The target is a carrier domain-containing protein from Bacillus, and the sequence used here may be only one domain of it: MLAKRIEEFIKDEVFMEESIDTIPGDLDLITTGVLNSLSVMKLIGYVEGLKNVKFKEEEIVIDNFSSINKVVEFINKQ
The binder is a 94-residue minibinder, which started out as: PSELEKLLDLLIEDVEELIEAVKKFPDSEVARKLLRDGIVAIHKAAKKVGAEEEALKIIEKAKEVLKDDEEVVKELEEKEEVLKEIVEEKKKSQ
Nobody has tested any of this at the bench: the structures and the outcomes below all come out of computation, so read every effect as a prediction.

The first candidate carried two mutations, E3K and K48G. What the pair did, basically, was reduce predicted binding by a large margin, so the starting sequence stayed the working design. E3 sits early in the binder's helix 1, where its side chain hydrogen-bonded to the backbone of the target's I62 and packed against V61 and I62. K48, in helix 2, formed a salt bridge with the target's E48, hydrogen-bonded to the backbone of F55 and rested on I60. With both changed, the model could no longer place either residue reliably. Glycine has no side chain to replace what K48 was doing, which probably hurt, but the pair can't be split into separate costs.

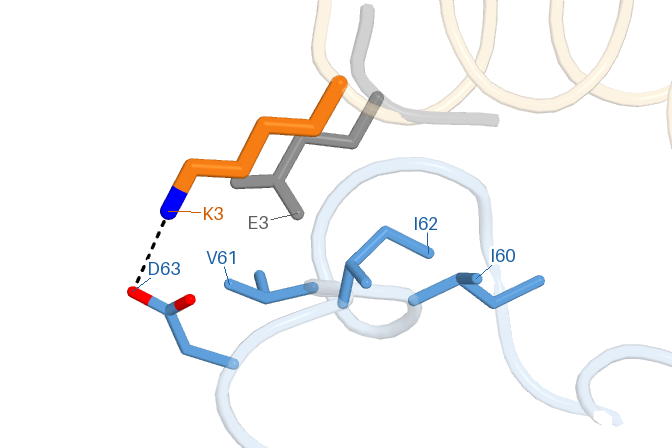
Close-up of E3K near the target's I60, V61, I62 and D63, with the old side chain in gray, the new one in orange and the target's residues in blue. Here and below, any dashes link polar atoms that lie close in one sampled model; the description keeps to bonds found in a majority of the models.

Next came L34D, in helix 2. By the model's reckoning, it rendered the binder stickier toward the target, a plain gain, and D34 was carried forward. The contacts don't explain why. L34 only grazed the target's L38, and D34 did the same. The swap trades a greasy side chain for a charged one at the rim of the interface, but nothing in the modeled contacts shows that paying off directly.

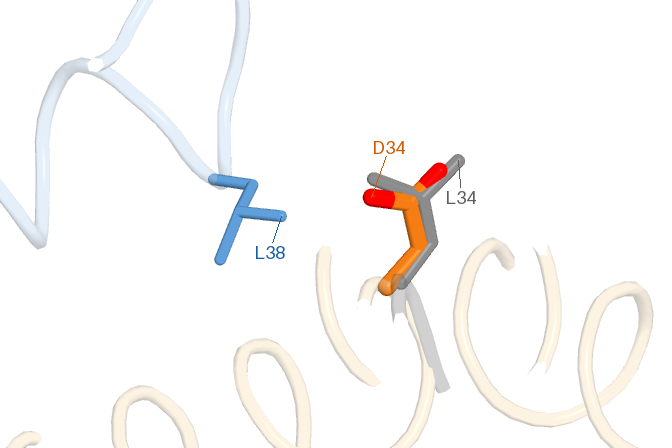
Close-up of L34D beside the target's L38.

A41I was tried on that updated design. The modeled complex suggested that the mutation, versus the working design, loosened binding to the target, so A41 was kept. A41 is in helix 2 and packed on the target's M41. The isoleucine still covered M41 and reached K42 as well, and the binder's L4 picked up M41. Elsewhere, though, L11 let go of S37, D37 lost its packing on L38, and K44 lost its packing on M41. My inference is that the bulkier side chain was too big for the spot and cost its neighbors more than it earned.

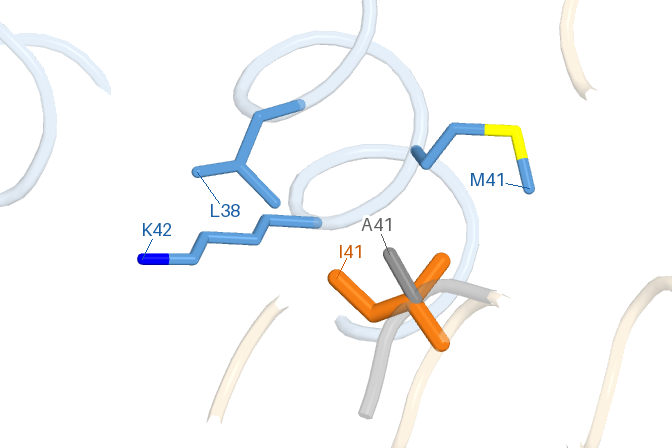
Close-up of A41I with the target's L38, M41 and K42.

D14H changed a helix 1 residue. The resulting variant was predicted to associate more readily with the target than the working design did, by a plain margin, so H14 was carried forward. In the working design, D14 just brushed the target's S37. H14 brushed N36, S37 and L38, all lightly. A larger side chain with more neighbors may be part of the reason, though such faint contacts are thin evidence.

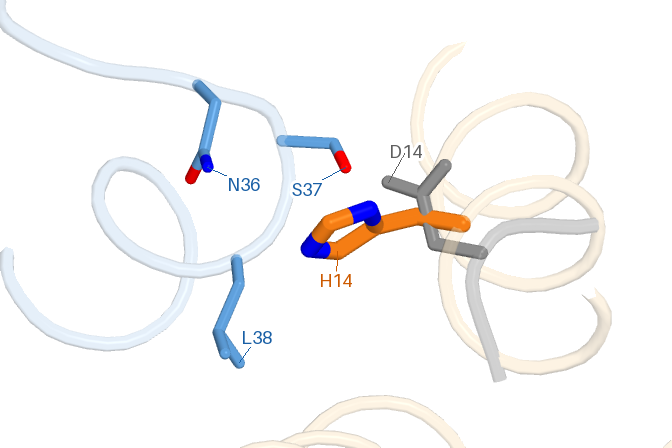
Close-up of D14H near the target's N36, S37 and L38.

With D37M, the binder was expected to bind much less tightly, and D37 stayed. This helix 2 aspartate formed a salt bridge with the target's K42 and packed on both L38 and K42. Methionine has the bulk to pack but no charge to offer a lysine, and the model could not settle it into a dependable position. Losing the charge pairing is the likeliest culprit.

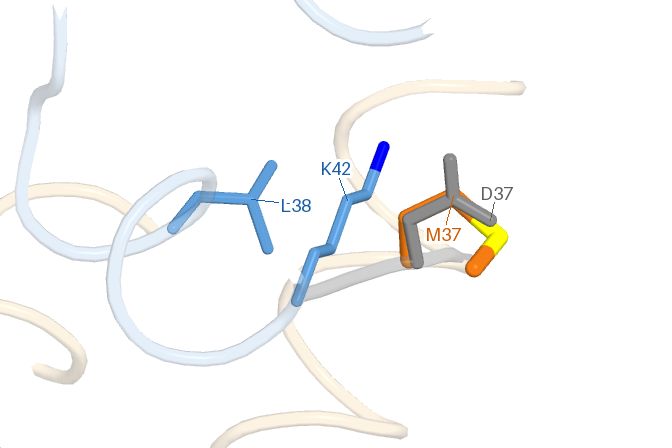
Close-up of D37M with the target's L38 and K42.

L7Q was next, in helix 1. What it did, basically, was cut predicted binding heavily, so L7 was retained. The leucine packed on the target's S37 and M41. The glutamine wasn't short of contacts: its side chain hydrogen-bonded to the backbone of S37, and it packed on V40 and M41, while L4 gained M41. But the binder's K44 and A45 both lost their packing on M41. A polar side chain in a mostly greasy patch is probably a poor trade, even with a new hydrogen bond.

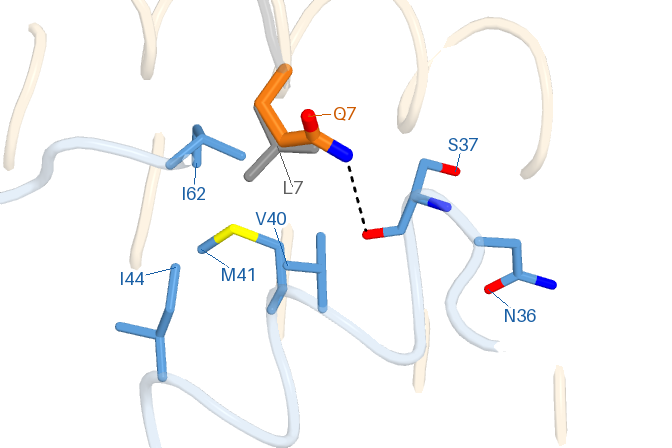
Close-up of L7Q among the target's N36, S37, V40, M41, I44 and I62.

Another candidate paired E3N with K44H. The model had the pair rendering the binder less sticky toward the target, a plain loss, so neither was kept. N3 held on to the hydrogen bond with the backbone of the target's I62 and still packed on I62, but lost V61. In helix 2, K44 had packed on the target's M41 and formed a salt bridge with E48. H44 kept the packing but had only a hydrogen bond to E48. A shorter side chain at 3 and a weaker charge partner at 44 could each have contributed, and this candidate can't say how much.

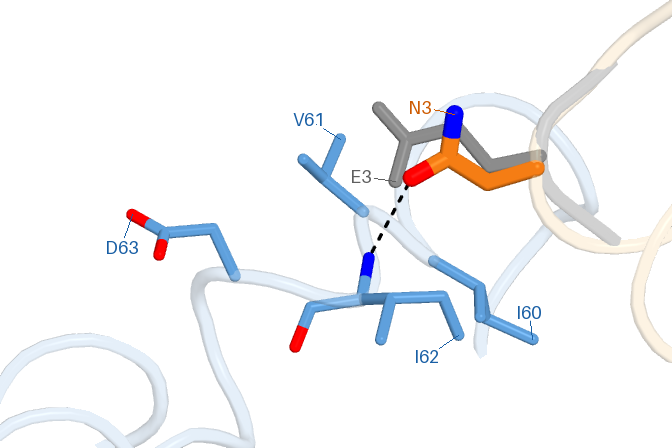
Close-up of E3N near the target's I60, V61, I62 and D63.

E5D made a small change in helix 1. The modeled complex suggested that, versus the working design, it left binding to the target essentially unchanged, and E5 stayed. E5 sat close to the target's E57, two negative charges facing each other. D5 had no steady contact with the target. Since aspartate is shorter but just as negative, it may not have relieved much of the repulsion.

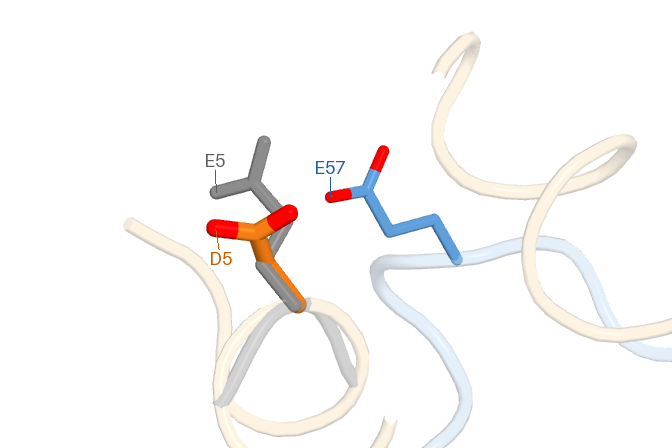
Close-up of E5D and the target's E57.

K48H then tested position 48 alone. The variant was predicted to associate far less readily than the working design, so K48 remained. The lysine's salt bridge with the target's E48, its hydrogen bond to the backbone of F55 and its packing on I60 were all in play, and the model found no trustworthy placement for the histidine. Histidine is shorter and mostly uncharged at neutral pH, so it is probably a weak stand-in here.

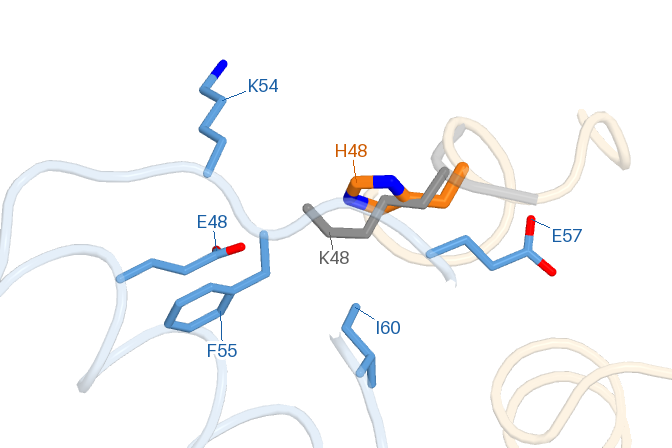
Close-up of K48H with the target's E48, K54, F55, E57 and I60.

L4M and L7I went in together, both in helix 1. With them, the binder was expected to bind much less tightly, and both leucines were kept. M4 held the target's E57 and I60 and added M41. I7 kept M41 and gained I62 but gave up S37, and the binder's E3 lost V61. Both replacements are greasy, so hydrophobicity alone evidently doesn't satisfy this stretch; side-chain shape may matter too. Which of the two did more damage is unknown.

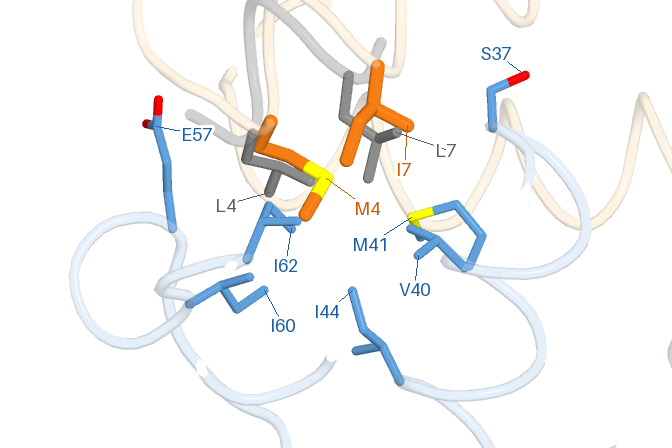
Close-up of L7I and L4M with the target's S37, V40, M41, I44, E57, I60 and I62.

L7V followed as a single mutation. What it did, basically, was reduce predicted binding, a plain loss rather than a large one, so the leucine stayed. V7 still packed on the target's S37 and M41 and even added I62. Around it, E3 lost V61, and L4 swapped I60 for M41. Valine is smaller than leucine, and the likely cost is a less complete fill that lets the neighbors shift.

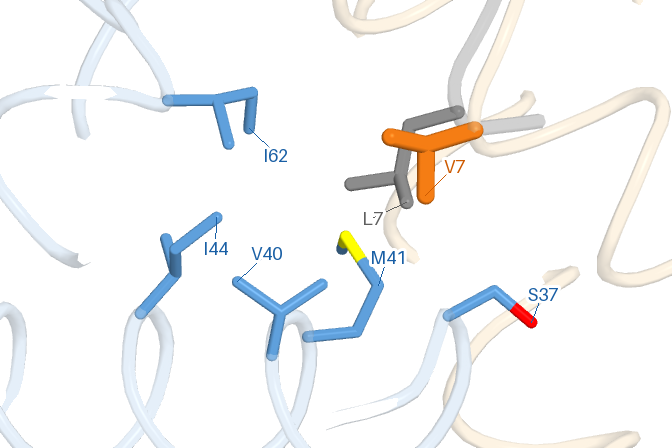
Close-up of L7V among the target's S37, V40, M41, I44 and I62.

L7A took the same position down further in size. According to the model, it rendered the binder far less sticky toward the target, and L7 was kept again. L7's packing on the target's S37 and M41 had no dependable replacement, because the model could not position A7 with confidence. Alanine is greasy but tiny, so it probably leaves much of that surface uncovered.

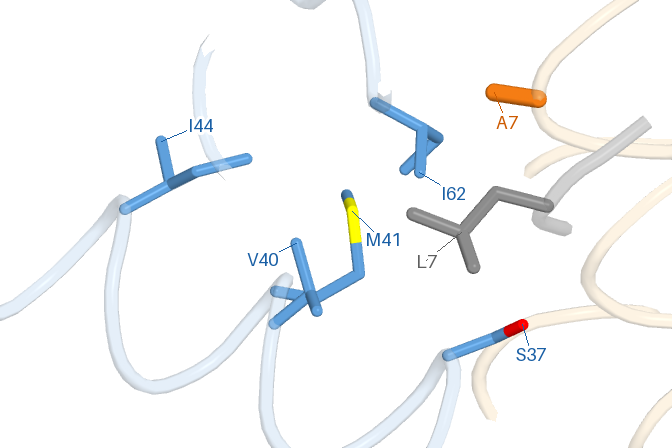
Close-up of L7A among the target's S37, V40, M41, I44 and I62.

The next candidate combined E5A in helix 1 with L76I in helix 4. The modeled complex suggested that the pair, versus the working design, tightened binding to the target by a plain margin, and both were carried forward. A5 made no steady contact with the target, but it also took away the negative charge that had faced the target's E57. That relief is a reasonable explanation, and it fits with E5D, which kept the charge, making no difference. Residue 76 touched nothing on the target before or after, but L76I was never tried alone, so its share is open.

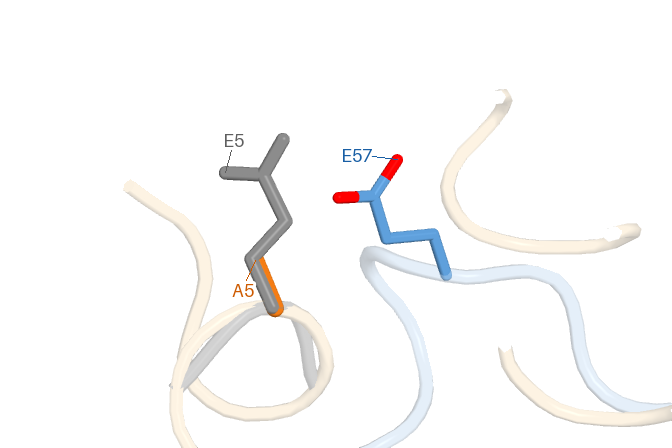
Close-up of E5A and the target's E57.

F25D changed a loop residue. The variant was predicted to associate about as readily as the working design, and F25 stayed. Neither the phenylalanine nor the aspartate had any steady contact with the target, so even a drastic swap from aromatic to charged had little at the interface to disturb.

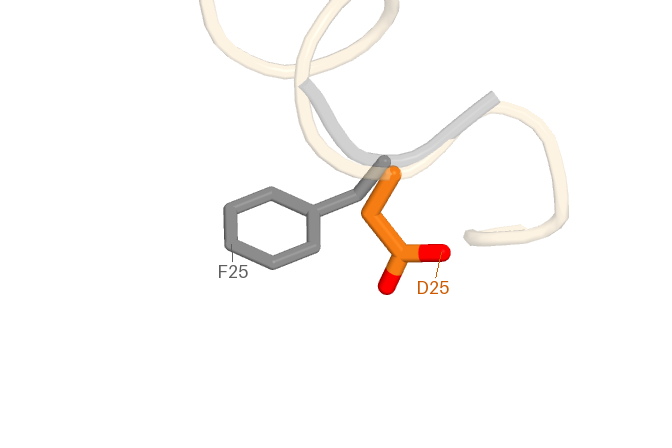
Close-up of F25D, with no target residue near enough to be drawn.

L10S and K48H were tried together. With both, the binder was expected to bind much less tightly, and neither was adopted. L10, in helix 1, only skimmed the target's S37, whereas K48 had its salt bridge with E48, its hydrogen bond to the backbone of F55 and its packing on I60. The model gave no firm position for S10 or H48. K48H had already looked very costly alone, so it may well account for much of this, but the added effect of L10S can't be read off.

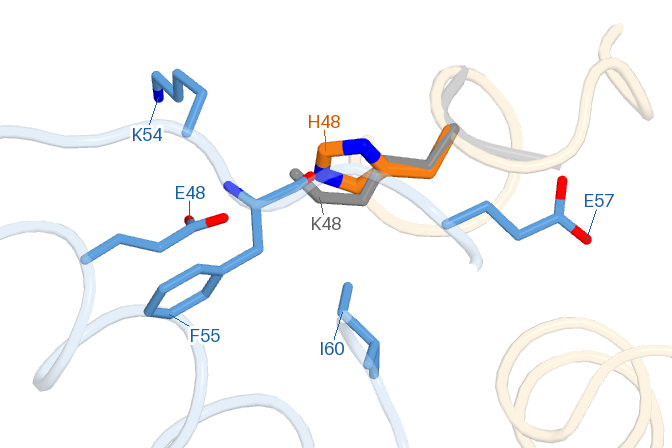
Close-up of K48H with the target's E48, K54, F55, E57 and I60.

S28D was another loop mutation. What it did, basically, was leave predicted binding as it was, so S28 stayed. Neither side chain had a steady contact with the target, and the added negative charge apparently sat too far away to matter.

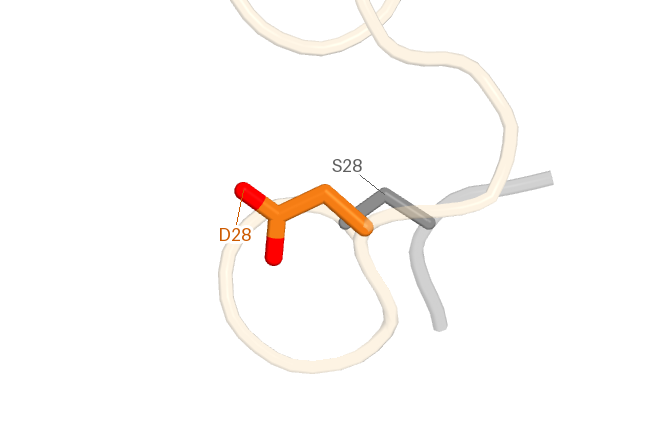
Close-up of S28D, with no target residue near enough to be drawn.

S2Y sat in the loop just ahead of helix 1. In the model it rendered the binder less sticky toward the target, a plain loss, and S2 was kept. The serine had hydrogen-bonded to the target's E57 and packed against it. Y2 packed on I62 instead. L7 gained V40, but E3 lost both V61 and its hydrogen bond to the backbone of I62, and L4 lost I60. The large aromatic ring probably crowded out contacts that the small serine had left room for.

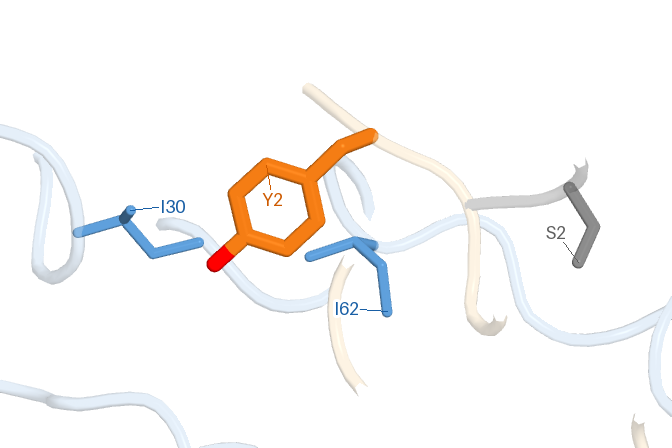
Close-up of S2Y with the target's I30 and I62, the old binder laid onto the new pose.

L10P and A21Q, both in helix 1, came next. The modeled complex suggested that the pair, versus the working design, loosened binding to the target, so both were dropped. P10 grazed the target's S37 just as L10 had, and residue 21 touched nothing either way. The changes were nearby: L7 traded M41 for I62, D37 lost L38, and L4 gained M41. Proline fits poorly inside a helix, so a disturbed helix 1 is a fair guess, though A21Q wasn't tested separately.

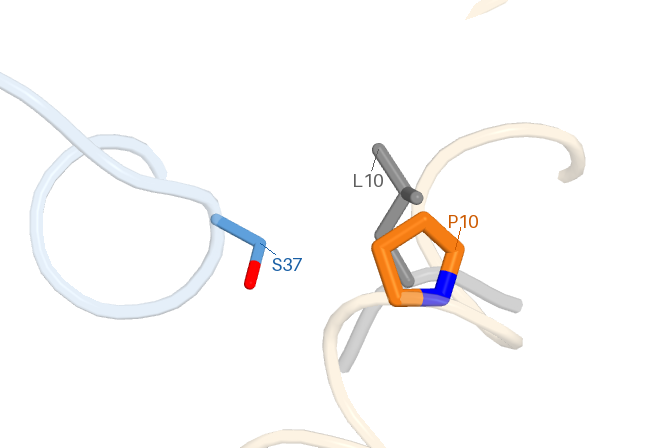
Close-up of L10P near the target's S37.

L10P came back with D34E. This variant was predicted to associate less readily than the working design, again a plain loss, so L10 and D34 stayed. E34 actually did more than D34, which had only skimmed the target's L38: it formed a salt bridge with K42 and packed on M16. The binder's K33 also gained a salt bridge with the target's E13, V30 picked up M16, and L4 took on M41 but let go of E57. These gains didn't rescue the candidate, and the proline is again a plausible drag, though the pair leaves that unproven.

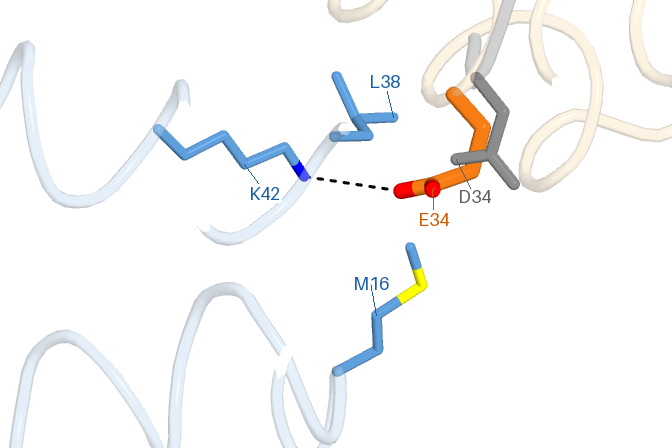
Close-up of D34E with the target's M16, L38 and K42.

The best design overall was therefore the one with L34D, D14H, E5A and L76I, predicted to bind far better than the starting sequence: PSELAKLLDLLIEHVEELIEAVKKFPDSEVARKDLRDGIVAIHKAAKKVGAEEEALKIIEKAKEVLKDDEEVVKEIEEKEEVLKEIVEEKKKSQ

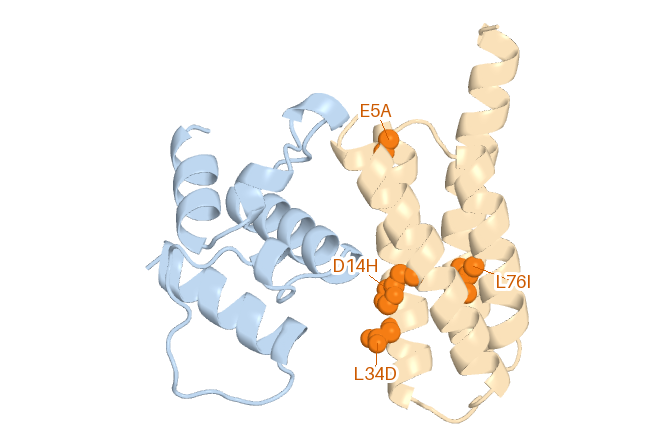
The whole final complex, with the target in pale blue, the binder in pale orange and the side chains that differ from the start as orange spheres.

So what does this target seem to want from a binder? The predictions favor a greasy strip on helix 1 with charged partners on helix 2. Position 7 wants leucine: glutamine, valine and alanine all lost ground there, as did isoleucine when paired with L4M. Position 41 favors a small residue against the target's M41, since isoleucine did worse.

Position 37 wants a negative charge for the target's K42, and position 48 wants lysine, the residue that reaches E48, F55 and I60. K44 also pairs with E48, and E3 holds the backbone of I62, but replacements at those two were only tried in combinations, so treat them as likely rather than settled. At position 2, a small polar residue beside E57 looks better than a bulky aromatic.

What to avoid is a negative charge at position 5 facing E57, with the caveat that E5A arrived together with L76I. Proline at position 10 is also a poor bet, though it never appeared alone. H14 and D34 are worth keeping on the predictions, even though their contacts are too faint to say why. And a new contact isn't a gain in itself: several candidates picked some up and were still predicted to bind worse, often while neighboring residues lost theirs.